# Nanobody variants against an Oscillospiraceae DNA-binding protein

The target, a DNA-binding protein from Oscillospiraceae (possibly one domain of it): MKDRIFAEYPDVVSAKELQTMLHIGRNTAYSLLKSGAVSNIRIGKKYIIPKASVEEFLRLRTASKSGTMEPSDEAAESPERSK

The starting nanobody, numbered sequentially along its chain: QVQLQESGGGLVQAGGSLTLSCAVSGLTSPILDMGWFRQAPGKEREFVAAIDLVFDTTYYTDSVKGRFTISRDNAKNTVFLQMNSLKPEDTAVYYCAADTRVRRRDYGSERGYNYWGQGTQVTVSS

Predicted structure:
């Protein structure tokens, strides 16, 4: 799965390719690059972005949906229902 | 320093609507996630809704689905919670939360957010 995502993209991508890969707007993409949320090297006005940085960012954003990190089974699970 | 300020709380009759706002100031990093939590008297604070500010994906606790909508102002670090068809059990202090960290996301837990507002009271009368 992860090796097949973005397979059509080169190992180093542009800011425009980042926008296309993540389906995000220009302002969001540049905010991620300037802050380093997507790891990159800036040379002059250009960003050099490893594809792996984009993949890692996406991996972190798609994980942790599982509610299993919510401690609700003892404290909150049925207080309103059962009482 | 980062500050989150909720507004829009108040007293409303059951079946009514309110819109909460959360404005963020003092940032040095982009916000990646924002969410709303609520705490009724004598209860633990519980997750209500969240929005992924990178992808605009939204999440809701089951009891508010179809009634509450989280949205954002694209030009500002401001998030809204539109609350419709309010019920007395929605009465709580509502807290805005934000996360600026690049790490495994945890939108439904308090530990998934590193900044918190002071809360705004919502009271729904029958």
């Amino acid at each position: 799965m992860k090796d097949r995502i973005f397979a059509e993209y080169p190992d180093v991508v542009s800011a425009k390719e980042l926008q296309t890969m993540l389906h995000i707007g220009r302002n969001t993409a540049y905010s991620l690059l300037k802050s380093g949320a997507v790891s990159n090297i800036r040379i002059g006005k250009k960003y050099i972005i490893p594809k792996a940085s984009v993949e890692e960012f996406l991996r972190l954003r798609t994980a942790s949906k599982s509610g299993t990190m919510e401690p609700s089974d003892e404290a909150a699970e049925s207080p309103e229902r059962s009482k | 320093q980062v500050q989150l300020q909720e507004s829009g709380g108040g007293l409303v009759q059951a079946g009514g609507s309110l819109t909460l706002s959360c404005a963020v100031s003092g940032l040095t990093s982009p916000i990646l996630d924002m969410g709303w939590f609520r705490q009724a008297p004598g209860k633990e604070r519980e997750f209500v809704a969240a929005i992924d500010l990178v992808f605009d994906t939204t999440y809701y606790t089951d009891s508010v689905k179809g009634r509450f909508t989280i949205s954002r102002d694209n030009a500002k670090n401001t998030v809204f919670l539109q609350m419709n068809s309010l019920k007395p059990e929605d009465t709580a202090v509502y807290y805005c939360a934000a996360d600026t960290r690049v790490r495994r996301r945890d939108y439904g837990s308090e530990r998934g957010y590193n900044y918190w507002g002071q809360g705004t009271q919502v009271t729904v009368s029958s």

All structures and binding outcomes here are computed predictions, with no affinity measurements behind them.

## 1. Arg103→Ile

The binder's Arg103, in CDR3, only grazes target Leu60. What does Arg103→Ile do?

The variant ranks about the same, so the starting design remains the baseline. Ile103 packs against Leu60 and the binder shifts, bringing its Val102 onto target Phe57 and Leu60 but breaking Arg105's hydrogen bonds to the target backbone. The gains and losses may cancel.

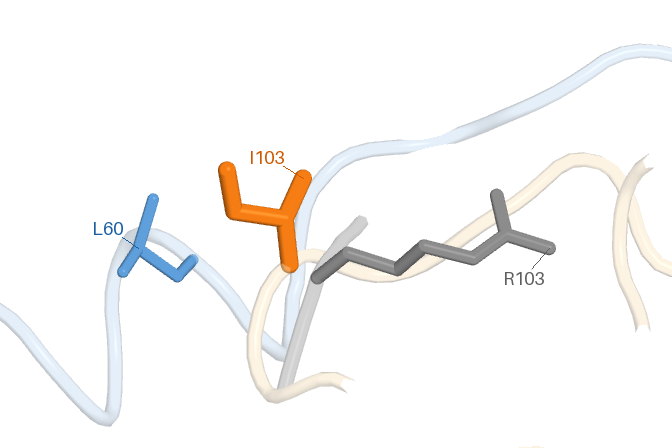
Arg103→Ile beside target Leu60, with the old side chain gray, the new one orange and target residues blue. Each close-up shows one of several predicted models, with close polar atoms joined by dashes; only those that persist from model to model count as bonds in the text.

## 2. Asp33→Ala

In CDR1, the binder's Asp33 forms a salt bridge with target Arg61. How does Asp33→Ala fare?

It is a far poorer predicted binder, and no reliable binding position emerges. Alanine's methyl group cannot pair with arginine, so the loss of the salt bridge is the likely cause.

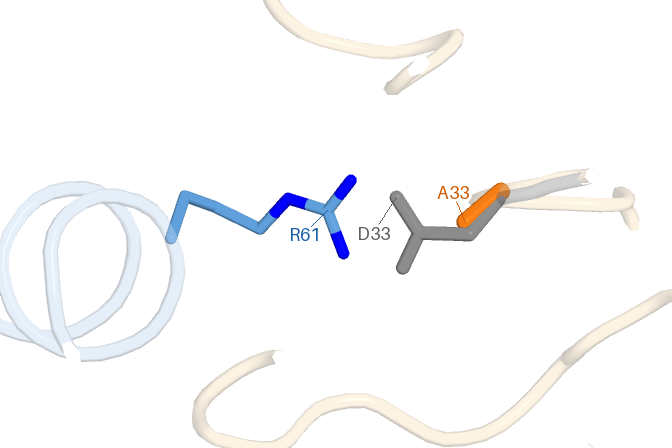
Asp33→Ala laid onto the earlier pose, with target Arg61.

## 3. Phe55→Tyr

The binder's Phe55, in CDR2, rests against target Leu22, Ile24, Phe57, Leu58 and Arg61. What follows from Phe55→Tyr?

Predicted affinity decreases, and the binder's placement becomes uncertain. Tyrosine keeps the ring but adds a hydroxyl, which may be crowded or lack a hydrogen-bond partner in this largely nonpolar patch.

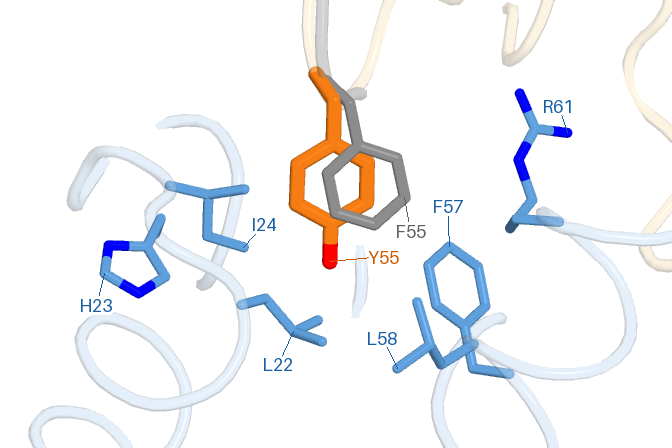
Phe55→Tyr laid onto the earlier pose, with target residues including Leu22, Ile24, Phe57 and Leu58.

## 4. Asp52→Glu

Asp52, in the binder's CDR2, also makes a salt bridge to target Arg61. How does Asp52→Glu compare?

This variant ranks worse and yields no dependable model of the complex. The charge is unchanged, which suggests that reach matters: an extra methylene may carry the carboxylate past its best position.

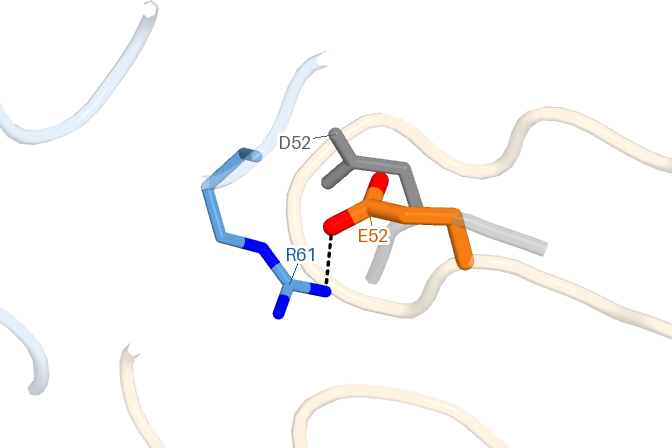
Asp52→Glu next to target Arg61.

## 5. Leu32→Ile

The binder's Leu32, in CDR1, hydrogen-bonds through its backbone to target Arg61. What is the effect of Leu32→Ile?

The variant is predicted to bind far worse, with no clear docking arrangement. The contacts alone do not explain this, since isoleucine has the same backbone atoms. Its branch close to the main chain might alter the loop's shape.

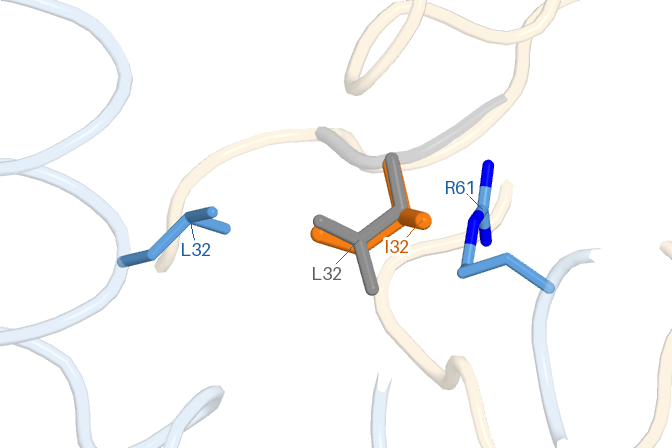
Binder Leu32→Ile laid onto the earlier pose, with the target's Leu32 and Arg61.

## 6. Asp33→Tyr

The baseline still pairs binder Asp33 with target Arg61. What happens with Asp33→Tyr?

Predicted affinity decreases sharply, and the complex cannot be modelled with confidence. An aromatic ring can stack against arginine, but here it apparently cannot replace a negative charge, and its bulk may add to the problem.

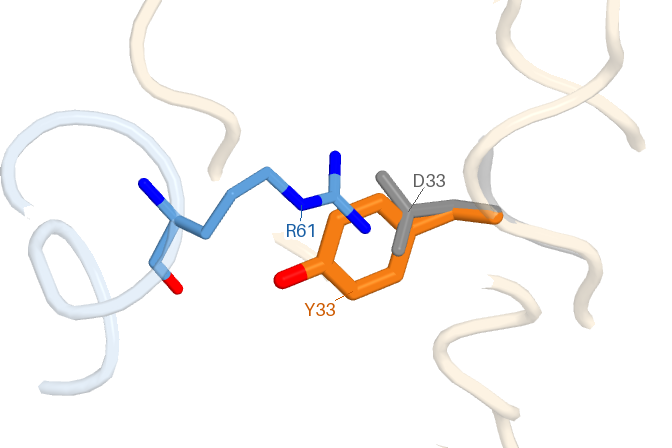
Asp33→Tyr laid onto the earlier pose, with target Arg61.

## 7. Asp106→Glu

The binder's Asp106, in CDR3, lies against target Met69. Does Asp106→Glu change the ranking?

It makes little difference and is not carried forward. Glu106 leaves Met69 and just brushes target Ser64 and Ser72. Neither acid forms a salt bridge with the target, which may be why length matters less here than at position 52.

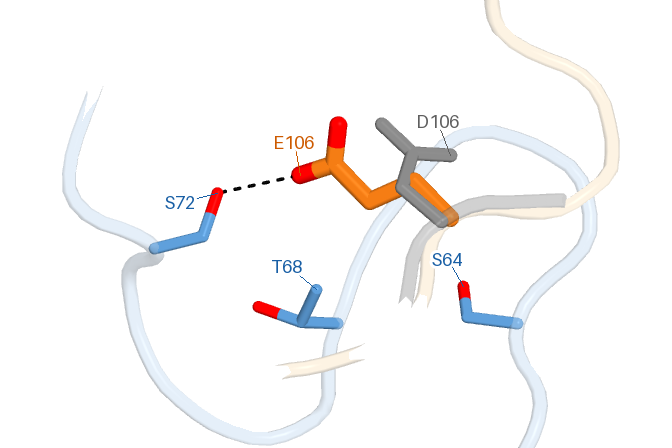
Asp106→Glu near target Ser64, Thr68 and Ser72, with the old binder laid onto the new pose.

## 8. Tyr107→His

Tyr107, in the binder's CDR3, packs against target Lys65 and hydrogen-bonds to its backbone. Where does Tyr107→His rank?

It is a poorer predicted binder, without a well-defined pose. Histidine is shorter and lacks the hydroxyl, so it may fail to reproduce the hold that tyrosine has on Lys65 in this baseline.

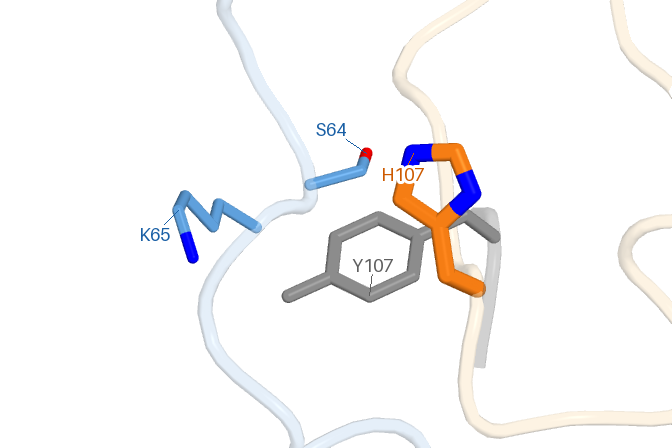
Tyr107→His laid onto the earlier pose, with target Ser64 and Lys65.

## 9. Asp33→Ser

Asp33→Ser puts a small hydroxyl side chain where the binder has a salt bridge to target Arg61. What is the result?

The variant ranks far worse, and its position on the target is unresolved. Serine can hydrogen-bond, but it is neutral, like alanine and tyrosine. Polarity alone seems insufficient.

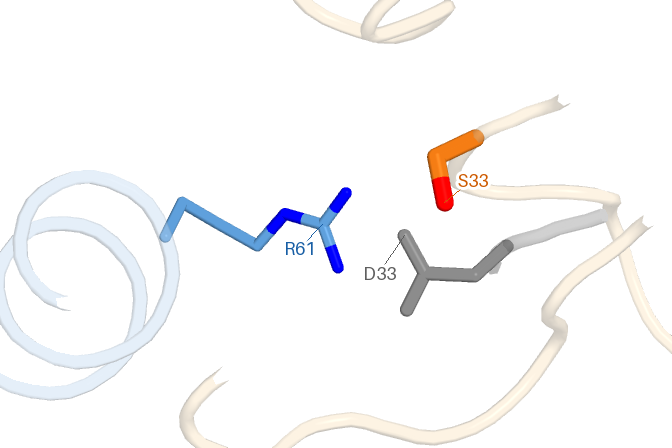
Asp33→Ser beside target Arg61.

## 10. Asp33→Asn

Asp33→Asn turns the binder's carboxylate facing target Arg61 into an amide of similar size. How does the prediction respond?

Predicted affinity decreases steeply, again with no trustworthy pose. Because asparagine nearly matches aspartate in shape, this comparison points most directly to charge as the important property.

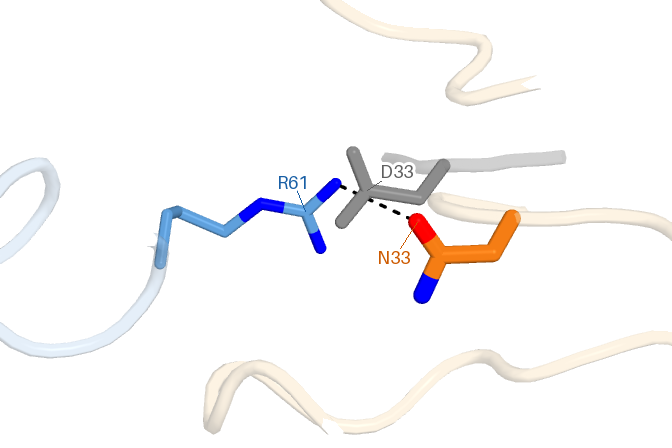
Asp33→Asn beside target Arg61.

## 11. Arg105→Leu

The binder's Arg105, in CDR3, hydrogen-bonds to the backbones of target Leu60 and Arg61. It also packs against Arg61, placing like charges close together. What does Arg105→Leu bring?

The variant is a better predicted binder and becomes the baseline. Leu105 itself has no persistent contact with the target. The binder repositions: its Arg101 backbone hydrogen-bonds to Arg61, and its Thr57 and Tyr59 meet target Pro71, while Phe55 loses target Leu58 and Tyr107 stops packing on target Lys65. Relief of charge repulsion, or the resulting rearrangement, plausibly explains the gain.

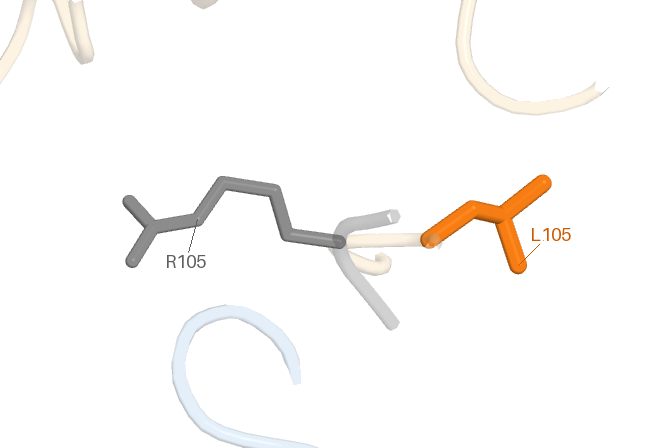
Arg105→Leu, with the old binder laid onto the new pose and no target residue near enough to draw.

## 12. Val102→Asn

In this baseline, the binder's CDR3 residue Val102 packs against target Ala37, Phe57 and Leu60, and its backbone hydrogen-bonds to Arg61. How does Val102→Asn fare?

It is predicted to bind far worse, and no convincing complex forms in the model. Burying an amide among nonpolar side chains probably costs its hydrogen bonds to water without supplying replacements.

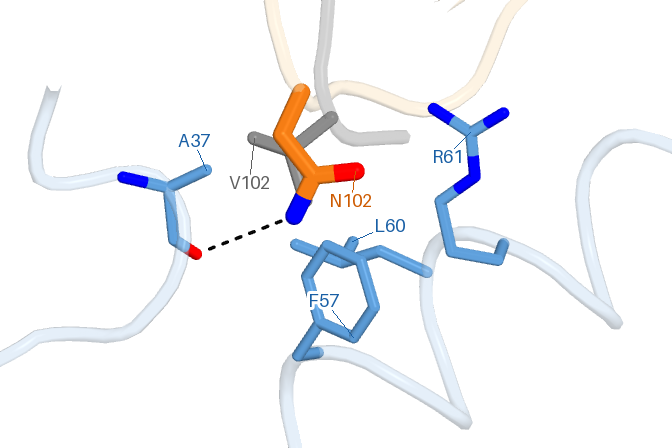
Val102→Asn with target Ala37, Phe57, Leu60 and Arg61.

## 13. Asp33→Asn with Leu105 present

Binder Asp33 retains its salt bridge to target Arg61 in the Leu105 baseline. What does Asp33→Asn do in this setting?

It ranks worse, though the drop is smaller than on the starting design. Asn33 hydrogen-bonds to Arg61, but the binder shifts and its Thr57 and Tyr59 leave target Pro71. A neutral hydrogen bond appears to be only a partial substitute for the charge pair.

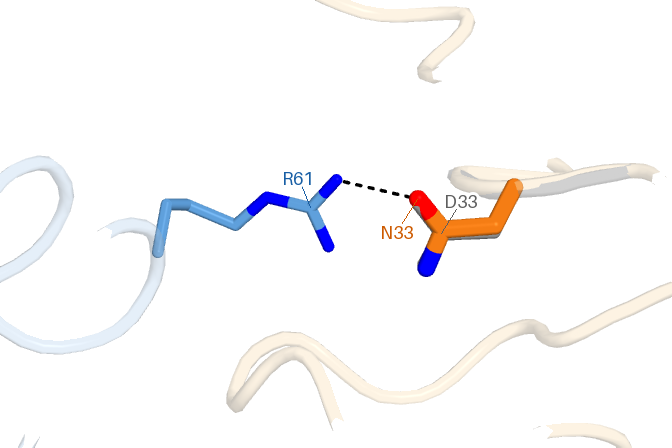
Asp33→Asn at target Arg61, with the old binder laid onto the new pose.

## 14. Thr58→Lys

The binder's Thr58, in CDR2, hydrogen-bonds to target Ser72 through both backbone and side chain. What comes of Thr58→Lys?

Predicted affinity holds about level, and the baseline keeps threonine. The pose moves, leaving Lys58 in only faint contact with Ser72. Those hydrogen bonds seem to contribute little, perhaps because this polar stretch near the target's end is flexible.

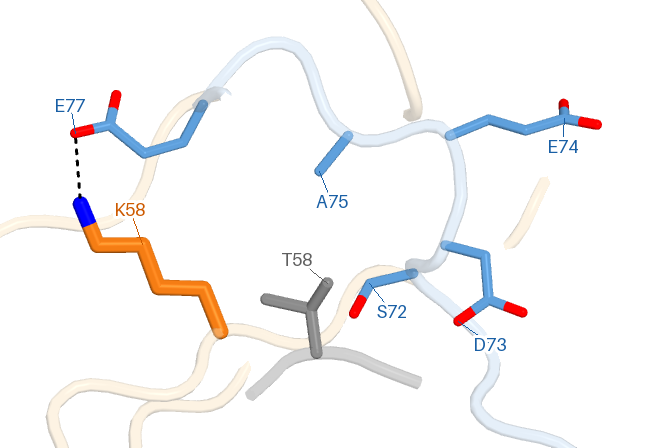
Thr58→Lys with target Ser72, Asp73, Glu74, Ala75 and Glu77.

## 15. Pro30→Leu

Pro30, in the binder's CDR1, sits against target Ser35. How does Pro30→Leu compare with the baseline?

Predicted affinity increases greatly, and this variant, which keeps Leu105, becomes the baseline. Leu30 packs against the target's Ser31, Leu32 and Ser35, all in a helix. The longer nonpolar side chain probably covers that surface more fully, and removing proline may also let the loop adjust. The gain comes despite a shift that takes binder Thr57 and Tyr59 off target Pro71.

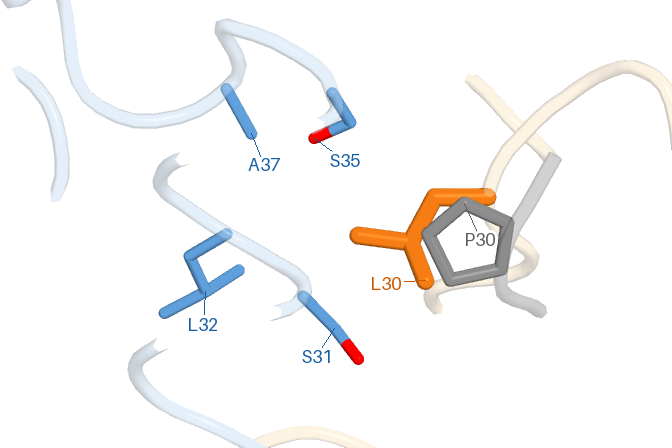
Pro30→Leu with the target's Ser31, Leu32, Ser35 and Ala37.

## 16. Val54→Asn

The binder's Val54, in CDR2, nestles against the target's Leu32 and Phe57. What is the outcome of Val54→Asn?

The result is a far poorer predicted binder whose placement is unreliable. As at position 102, a polar amide replaces a compact nonpolar group next to target Phe57, likely spoiling the hydrophobic packing.

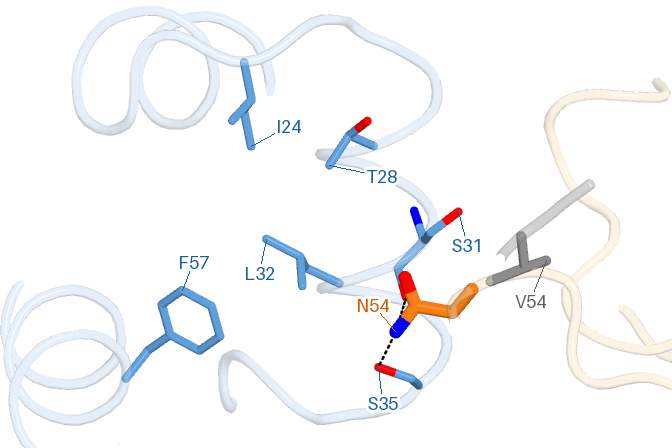
Val54→Asn with nearby target residues, including Ile24, Leu32 and Phe57.

## 17. Tyr107→Trp

In the current baseline, binder Tyr107 packs against target Met69. How does Tyr107→Trp rank?

The two designs rank about equally, so tyrosine stays. The pose shifts, and the larger ring finds no lasting target contact. The packing on Met69 therefore seems dispensable. The earlier histidine variant began from a different arrangement, in which Tyr107 packed on target Lys65.

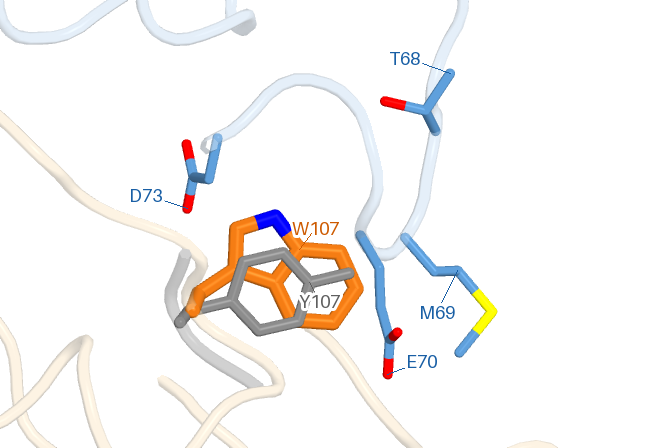
Tyr107→Trp with target Thr68, Met69, Glu70 and Asp73.

## 18. Tyr107→Arg

Tyr107→Arg replaces the binder's ring on target Met69 with a long, positively charged side chain. What is predicted?

Affinity is predicted to be about unchanged, and the substitution is not kept. Arg107 comes near the like-charged target Arg61, while a shift returns binder Tyr59 to target Pro71. These effects may offset each other, or position 107 may simply matter little in this baseline.

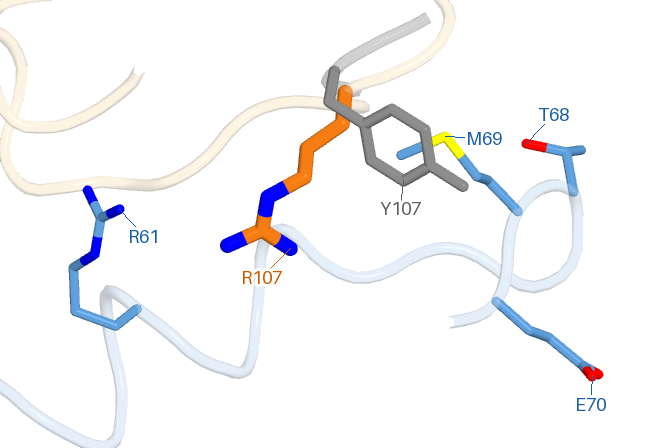
Tyr107→Arg with target Arg61, Thr68, Met69 and Glu70.

## 19. Leu105→Thr

The binder's Leu105 has no consistent partner on the target. What does Leu105→Thr do?

The ranking hardly moves, and leucine is retained. Thr105 lightly touches target Ser64, and the pose shifts so that binder Tyr59 meets target Pro71. That a small polar residue serves about as well suggests the earlier gain came from removing arginine, with little owed to leucine itself.

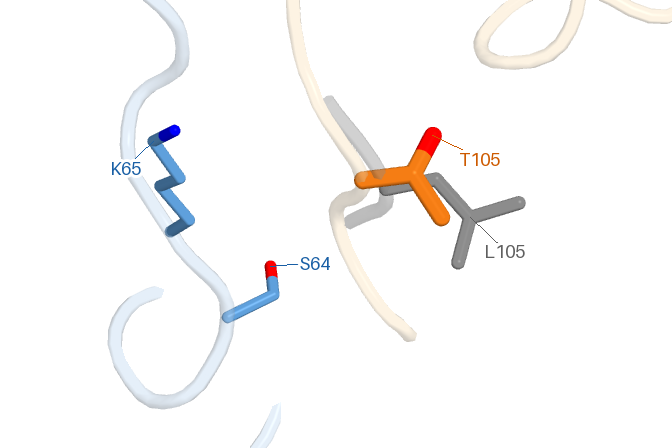
Leu105→Thr near target Ser64 and Lys65.

## What the predictions favor for this target

The best design overall carries Pro30→Leu and Arg105→Leu. It ranks far better than the starting nanobody, and its interface is predicted with moderate confidence.

Its sequence: QVQLQESGGGLVQAGGSLTLSCAVSGLTSLILDMGWFRQAPGKEREFVAAIDLVFDTTYYTDSVKGRFTISRDNAKNTVFLQMNSLKPEDTAVYYCAADTRVRRLDYGSERGYNYWGQGTQVTVSS

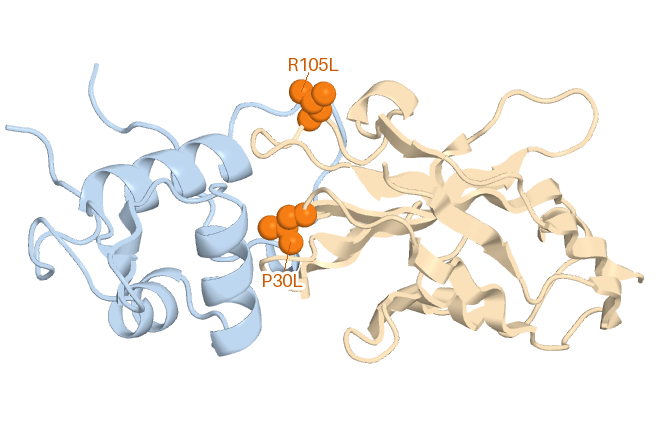
The final complex, with the target pale blue, the binder pale orange and the side chains that differ from the start as orange spheres.

The predictions favor a binder that surrounds target Arg61 with short acidic side chains, Asp33 and Asp52, supported by backbone hydrogen bonds from CDR3. Every neutral replacement tried at position 33 lowers predicted affinity, as does the longer glutamate at 52.

They also favor nonpolar packing around that charged center. The binder's Val54 meets the target's Leu32 and Phe57, its Phe55 meets target Ile24, Phe57 and Arg61, and its Val102 meets target Ala37, Phe57 and Leu60. Leucine at binder position 30 extends the packing along the target's Ser31, Leu32 and Ser35 and gives the largest predicted gain.

The changes to avoid are amides at binder positions 54 and 102, a hydroxyl on the ring at 55, and isoleucine in place of the binder's Leu32. An uncharged residue is favored over arginine at 105, although positive charge near target Arg61 is not always penalized: binder Arg104 sits there in the final design. Positions 58, 103 and 106 tolerate the substitutions tried, and 107 accepts tryptophan or arginine in the later baseline, though histidine ranks worse in the starting one. Contacts with the target's tail from Met69 to Ser72 come and go, and appear to count for much less than Arg61 and the nonpolar surface beside it.